Engineer: The target is the DNA transformation protein TfoX from Pasteurellaceae.

Target sequence: MSITYDATLEIRRELAALIGEVRAKSLFTGYGLFYKNIMFGIYQNSRFYLRAVDSLAEHLIKLGAVPYVVDAENPDLKISQYYRLPESVLENKIEYRFLVLFSIKQVADKLKESQLRKKTRIKELPNLSIKHEKLLYKINVLNVDTLIRFGAEVCYVELRKSEASVNLEFFWNLTAALLNKNVLLLTDKERENAIVRLNKALKVEGMREISQKEIDRSIVRLKNS

Starting binder: MTKEELKSIVKMVLKFFSELGFSFSKELMEAIEEALKDPDTTAEEYEKILEAMHKQFKAEIEQ

This is the structural model for those sequences.
């Protein structure tokens, strides 16, 4: 039997009594716990942490659950999708079972949504064409799911770093596409918020920030195209 | 488990399944609504409801 099998035997038996067969897979800092192909938890230092986001995570916090801390020295940098349940919740096996099932359903739905987005071509989004799609391929942004994860500002910066010839109109088209609206309908507030994010990303990379003159010219060019 | 603890769990499950867009069968929904309205609903009746909720959830995730 493997080290993973032995190290996770107790937690796998506990969870199997709640929801059926659970598998474990080694990670670089512990073990991932799976129901079929759905990773719903982690097991580290003999502690189980349940995966949760949104309203489920809010509910777990109200029950007294605590987030998994990825870097104890920099707690503000923790990726808090995992929560350790209090003993009182773990002892209530009916409640415990349903919380695990909610986590599995939540993760399964997000995985399905992500898989559908990976099949959606970038050129099918508002304001975007095969030209935008081919440019984004240069930075391995191959589908809508990846475009959403990167955001317009990261895509623009990465393309400029790769010396692709992209302009601010390209950035506006991506920004509007991610808001599911026509680029000519971006509000001044939406443009301001997007520029703040872009200039922050440019500054991190040591690149020149976008001037108001450039912004004004790009908007004129969009209206004339 | 007490009747009040089981009732609380039924309410929690109903809330989260609604938020996730899942609906229990009409028959089960009617049973849940009737049980919650009746102050004399027993702990055993809530346990049967929770088992039915578990079965329908399990069938949903196994599709």

Analyst: All structures here are computed, and the effects on binding are predicted from them rather than measured.

Engineer: The first design changes the binder with Val13Leu in helix 1 and Phe57Met in helix 3. Val13 touches target Phe98 and Phe102, and Phe57 touches target Leu101 and Lys105. Does predicted binding rise?

Analyst: No, it falls. Leu13 keeps the same partners, while Met57 trades target Lys105 for Phe98 and Phe102. Either new shape may fit less well, and the starting binder stays.

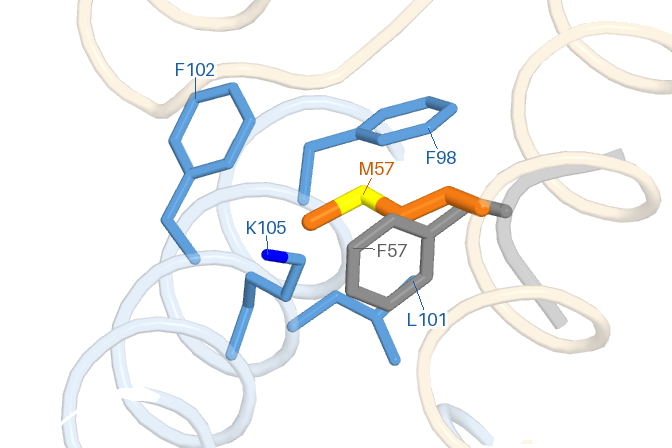
Phe57Met beside target Phe98, Leu101, Phe102 and Lys105, with the old side chain gray, the new one orange and target residues blue. The close-ups each come from a single predicted structure, whose polar contacts are dashed; a bond that most other predictions lack is treated as absent in the text.

Engineer: Binder Met12 lies against target His59, Glu95, Leu99 and Phe102, and binder Lys58 hydrogen-bonds to the backbone of target Ile19. Are Met12Gln and Lys58Ile likely to hurt?

Analyst: Yes, they likely hurt badly. Gln12 keeps only target His59, and Ile58 cannot make the backbone bond. Lost hydrophobic packing and the lost bond could both contribute.

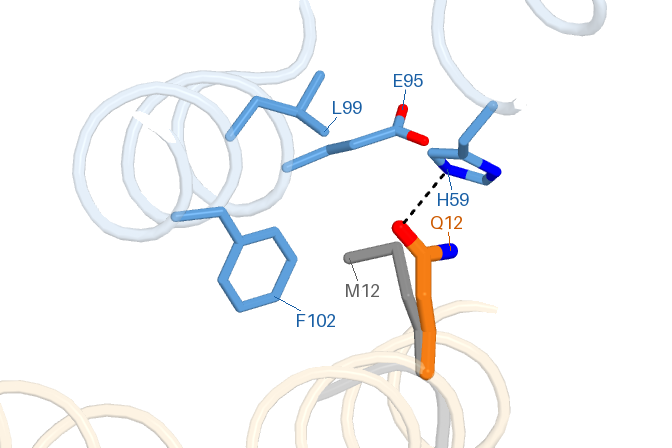
Met12Gln near target His59, Glu95, Leu99 and Phe102, with the old binder overlaid on the new pose.

Engineer: Binder His54, in helix 3, rests on target Arg97 and Phe98. Is His54Met an improvement?

Analyst: No, predicted binding is neither better nor worse. Met54 also reaches target Leu101, but that extra packing alone seems insufficient.

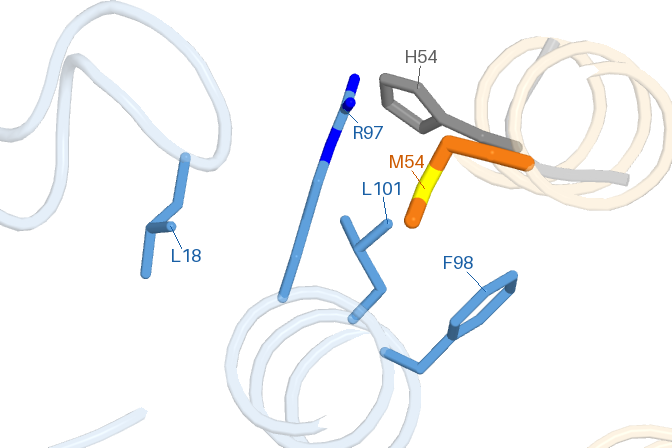
His54Met among target Leu18, Arg97, Phe98 and Leu101.

Engineer: Take His54Tyr at that same spot, plus Glu60Gln, where the glutamate forms a salt bridge with target Lys105. Does binding rise?

Analyst: Yes, it is predicted to rise, and both changes enter the best design so far. Tyr54 touches target Arg97, Phe98 and Leu101 and hydrogen-bonds to the Leu18 backbone, while Gln60 has no lasting contact. A ring with a well-placed hydroxyl may explain the gain, though this pair cannot separate the changes.

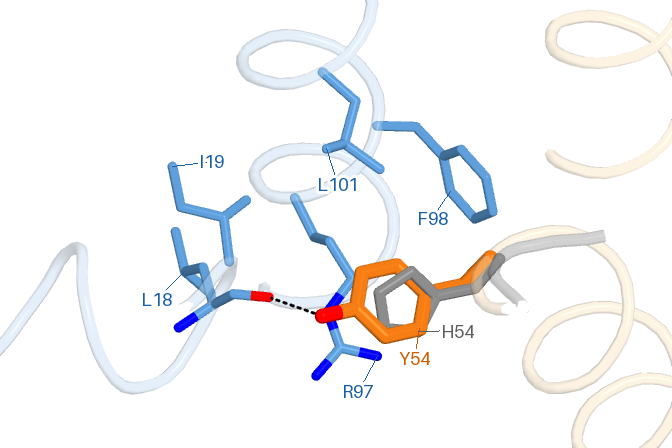
His54Tyr among target Leu18, Arg97, Phe98 and Leu101.

Engineer: In binder helix 1, Lys7 has no stable contact, and Ile9 meets target Ile94 and Glu95. Would Lys7Arg with Ile9Leu harm the interaction?

Analyst: Yes, it probably would. Arg7 stays uninvolved and Leu9 keeps both partners, but binder Met12 loses some packing and Tyr54 its hydrogen bond. Leucine's different branching may shift how the binder sits.

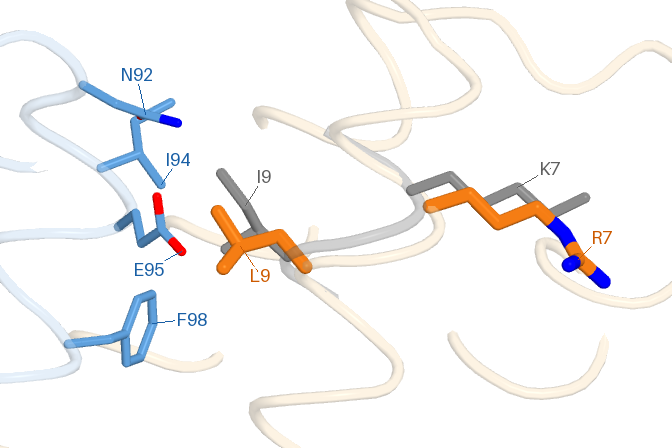
Ile9Leu and Lys7Arg, with target Asn92, Ile94, Glu95 and Phe98.

Engineer: Binder Phe16 covers target Ser55, Leu56, His59 and Phe102, and binder Tyr54 bonds to target Leu18. Do Phe16Leu and Tyr54Trp improve binding?

Analyst: No, the prediction is a regression. The smaller Leu16 loses target Ser55 and Leu56, while Trp54 keeps its packing but lacks the hydroxyl and its bond. Either loss could matter.

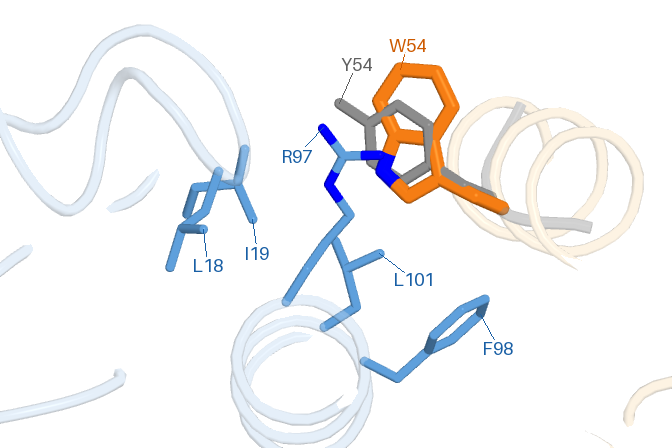
Tyr54Trp beside target Leu18, Arg97, Phe98 and Leu101.

Engineer: Binder Ile9 touches target Ile94 and Glu95, and binder Glu51 forms a salt bridge with target Arg97. Does binding rise after Ile9Val and Glu51Ala?

Analyst: No, modelled binding falls. The shorter Val9 no longer reaches target Ile94, and Ala51 gives up the salt bridge, so the cost may lie in packing, charge or both.

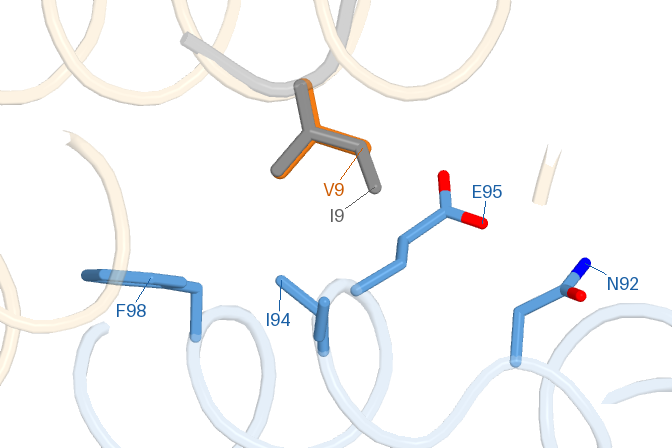
Ile9Val near target Asn92, Ile94, Glu95 and Phe98.

Engineer: In binder helix 3, Leu50 contacts target Ile94 and Phe98, while Ile61 contacts target Leu101, Ile104 and Lys105. Are Leu50Phe and Ile61Met likely to hurt?

Analyst: Yes, predicted binding drops sharply. Phe50 keeps its partners, but Met61 retains only target Leu101, and binder Tyr54 loses target Phe98. The bulkier ring may crowd its neighbours, and flexible methionine may fill isoleucine's space poorly.

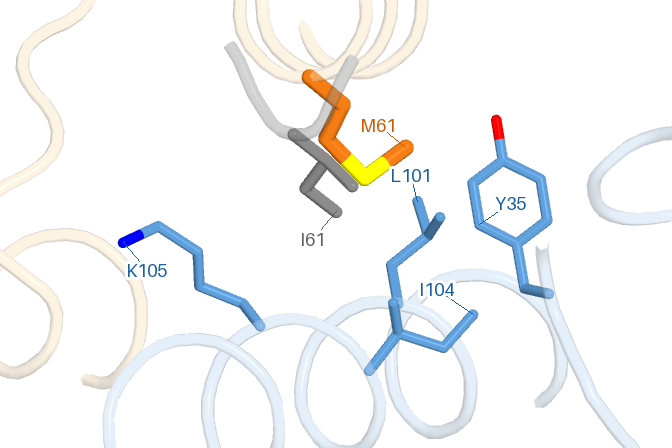
Ile61Met among target Tyr35, Leu101, Ile104 and Lys105.

Engineer: Binder Met12 spans target His59, Glu95, Leu99 and Phe102, and binder Lys58 bonds to target Ile19. Is Met12Glu with Lys58Arg an improvement?

Analyst: No, it is a large predicted regression. Arg58 preserves the backbone bond. Glu12 hydrogen-bonds to target His59 but leaves Leu99 and Phe102 and sits close to the negative Glu95, suggesting repulsion on top of lost packing.

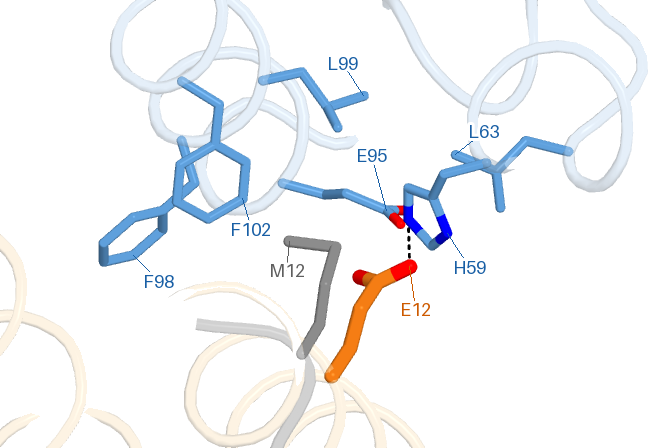
Met12Glu near target His59, Glu95, Leu99 and Phe102.

Engineer: Binder Gln60 has no regular partner on the target. Does binding rise after Gln60Glu alone?

Analyst: No, it is predicted to stay flat, so Gln60 remains. The salt bridge to target Lys105 returns, perhaps offset by the cost of drawing charges out of water. This points to Tyr54 as the source of the earlier gain.

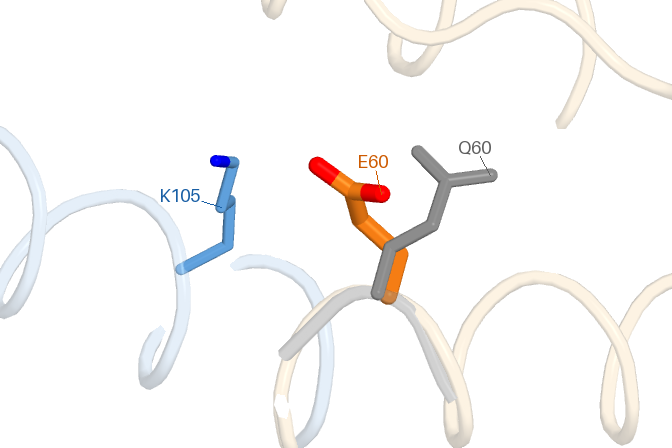
Gln60Glu beside target Lys105.

Engineer: Binder Val13 sits against target Phe98 and Phe102, and binder Glu19 hydrogen-bonds to target Ser55. Would Val13Tyr and Glu19Tyr hurt?

Analyst: Yes, probably severely. Tyr13 adds target Glu95 and Leu99, but binder Ile9 loses its contacts, and Tyr19 touches target Ser55 without the hydrogen bond. The large ring at position 13 may displace existing packing.

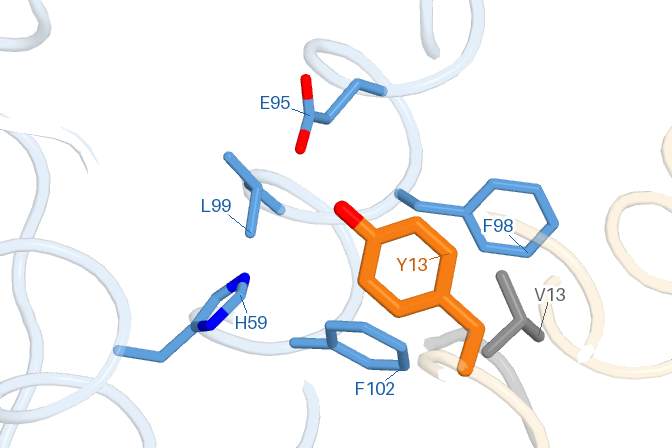
Val13Tyr among target Glu95, Phe98, Leu99 and Phe102.

Engineer: Near the binder's end, Glu62 hydrogen-bonds to target Tyr35 and touches Lys36. Does Glu62Asp improve binding?

Analyst: Yes, it is a predicted improvement and becomes the best design so far. Asp62 keeps the bond to target Tyr35 and adds a salt bridge and a backbone hydrogen bond with Lys36. Binder Lys58 also bonds to that tyrosine. The shorter side chain seems to place the same charge better.

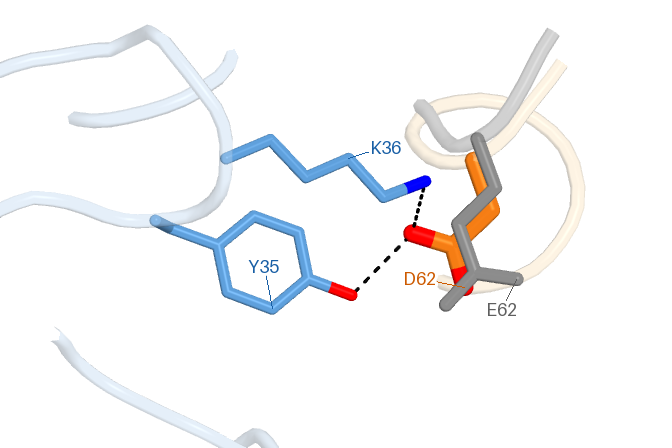
Glu62Asp beside target Tyr35 and Lys36.

Engineer: Binder Glu34, in helix 2, makes no lasting target contact. Does binding rise with Glu34Lys?

Analyst: No, computed binding stays level. Lys34 is also away from the target, which probably explains why reversing the charge matters little.

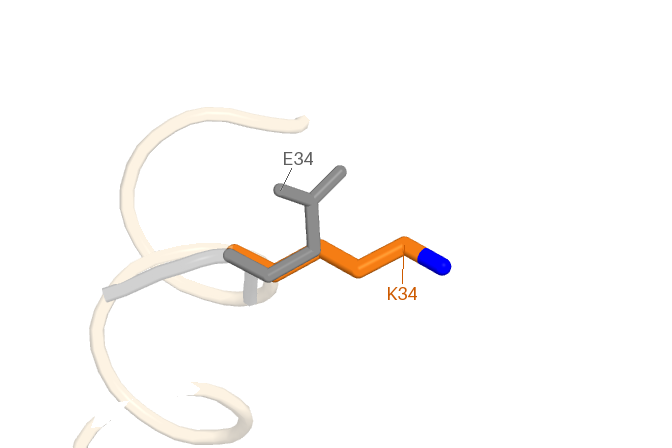
Glu34Lys, with no target residue near enough to draw.

Engineer: Binder Tyr54 bonds to target Leu18 and lies across Arg97, Phe98 and Leu101. Is Tyr54Glu likely to hurt?

Analyst: Yes, it likely hurts. Glu54 forms a salt bridge with target Arg97, but binder Glu51 loses its own, and the contacts with target Leu18 and Leu101 disappear. Exchanging one salt bridge for another apparently cannot repay those losses.

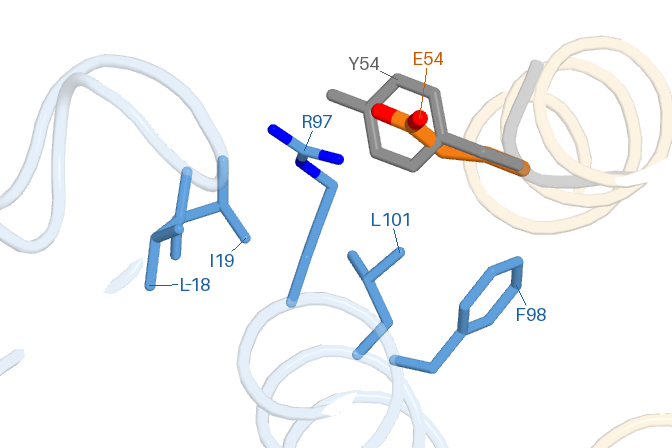
Tyr54Glu among target Leu18, Arg97, Phe98 and Leu101.

Engineer: Binder Ile9 meets target Ile94 and Glu95, and binder Ile61 now meets target Leu101 and Lys105. Do Ile9Arg and Ile61Lys represent an improvement?

Analyst: No, predicted binding is far worse. The binder's placement is too uncertain to describe contacts. Putting charges at two hydrophobic packing positions is a plausible cause.

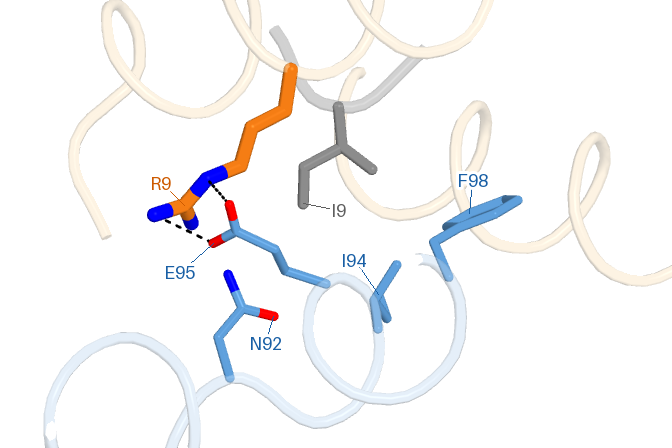
Ile9Arg with target Asn92, Ile94, Glu95 and Phe98.

Engineer: Neither Lys7 in binder helix 1 nor Ala52 in helix 3 consistently touches the target. Would Lys7Arg with Ala52Glu do harm?

Analyst: No, the interaction probably stays the same, and neither change is kept. Both new residues remain off the interface. That makes Ile9Leu the likelier cause of the earlier decline involving Lys7Arg.

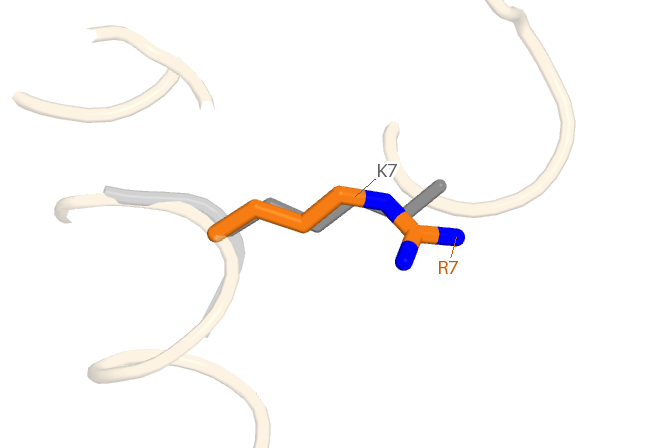
Lys7Arg, with no target residue close enough to show.

Engineer: Binder Glu19 bonds to target Ser55, and binder Tyr54 to the backbone of target Leu18. Does binding rise after Glu19Gln and Tyr54Asp?

Analyst: No, it is expected to fall steeply. Gln19 keeps its bond. Asp54 pairs with target Arg97 but loses Leu18 and Leu101, and binder Leu50 loses its packing. As with glutamate, an acid seems a poor substitute for the ring.

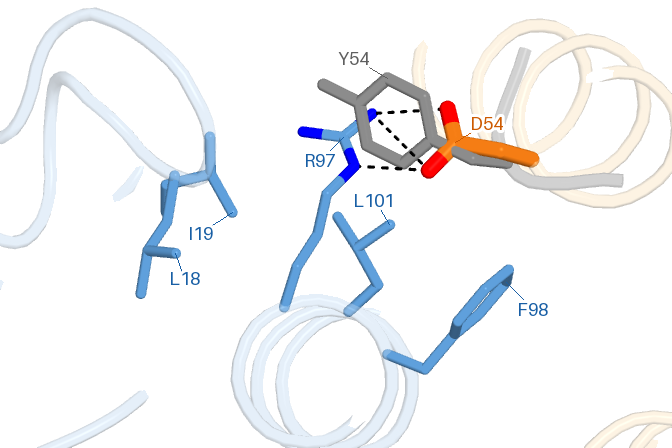
Tyr54Asp among target Leu18, Arg97, Phe98 and Leu101.

Engineer: Binder Phe17 in helix 1 and Gln60 in helix 3 currently lack stable target contacts. Is Phe17Ala with Gln60Glu an improvement?

Analyst: Yes, predicted binding improves, and both changes are kept. Ala17 only grazes target Phe102, Glu60 restores the salt bridge to target Lys105, and binder Phe22 and Ser23 reach target Lys189. Gln60Glu alone is neutral in an earlier design, so removing the ring may let the binder settle differently, but no design isolates Phe17Ala.

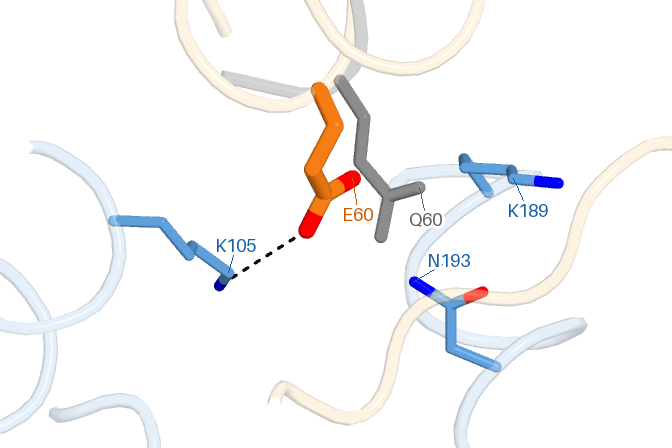
Gln60Glu with target Lys105, Lys189 and Asn193, the old binder overlaid on the new pose.

Engineer: Which design is best overall?

Analyst: That last one, predicted to bind far better than the start, with a confidently modelled interface. It carries Phe17Ala, His54Tyr and Glu62Asp, with position 60 back at glutamate.

Final binder: MTKEELKSIVKMVLKFASELGFSFSKELMEAIEEALKDPDTTAEEYEKILEAMYKQFKAEIDQ

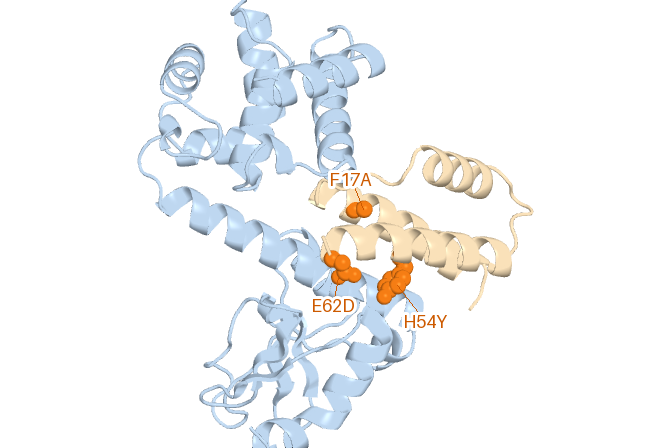
The final complex, with the target pale blue, the binder pale orange and side chains that differ from the start as orange spheres.

Engineer: What does this target want from a binder?

Analyst: The predictions favor closely fitted hydrophobic side chains over target Ile94, Phe98, Leu99, Leu101 and Phe102 and their neighbours. The binder supplies Ile9, Met12, Val13 and Phe16 from helix 1, and Leu50, Phe57 and Ile61 from helix 3, though the evidence for these comes from paired changes. A small residue at position 17 is favored alongside Glu60.

The clearest preferences are tyrosine at binder position 54, which combines packing with a bond to the target's Leu18 backbone, and aspartate at 62, facing target Tyr35 and Lys36. Binder Glu19, Glu51 and Lys58 add polar contacts whose separate value is untested.

The predictions argue against acids at 54, polar or charged replacements at 9, 12 and 61, and extra bulk at 13 and 50. Changes away from the interface do little, and a new salt bridge alone does not ensure better predicted binding.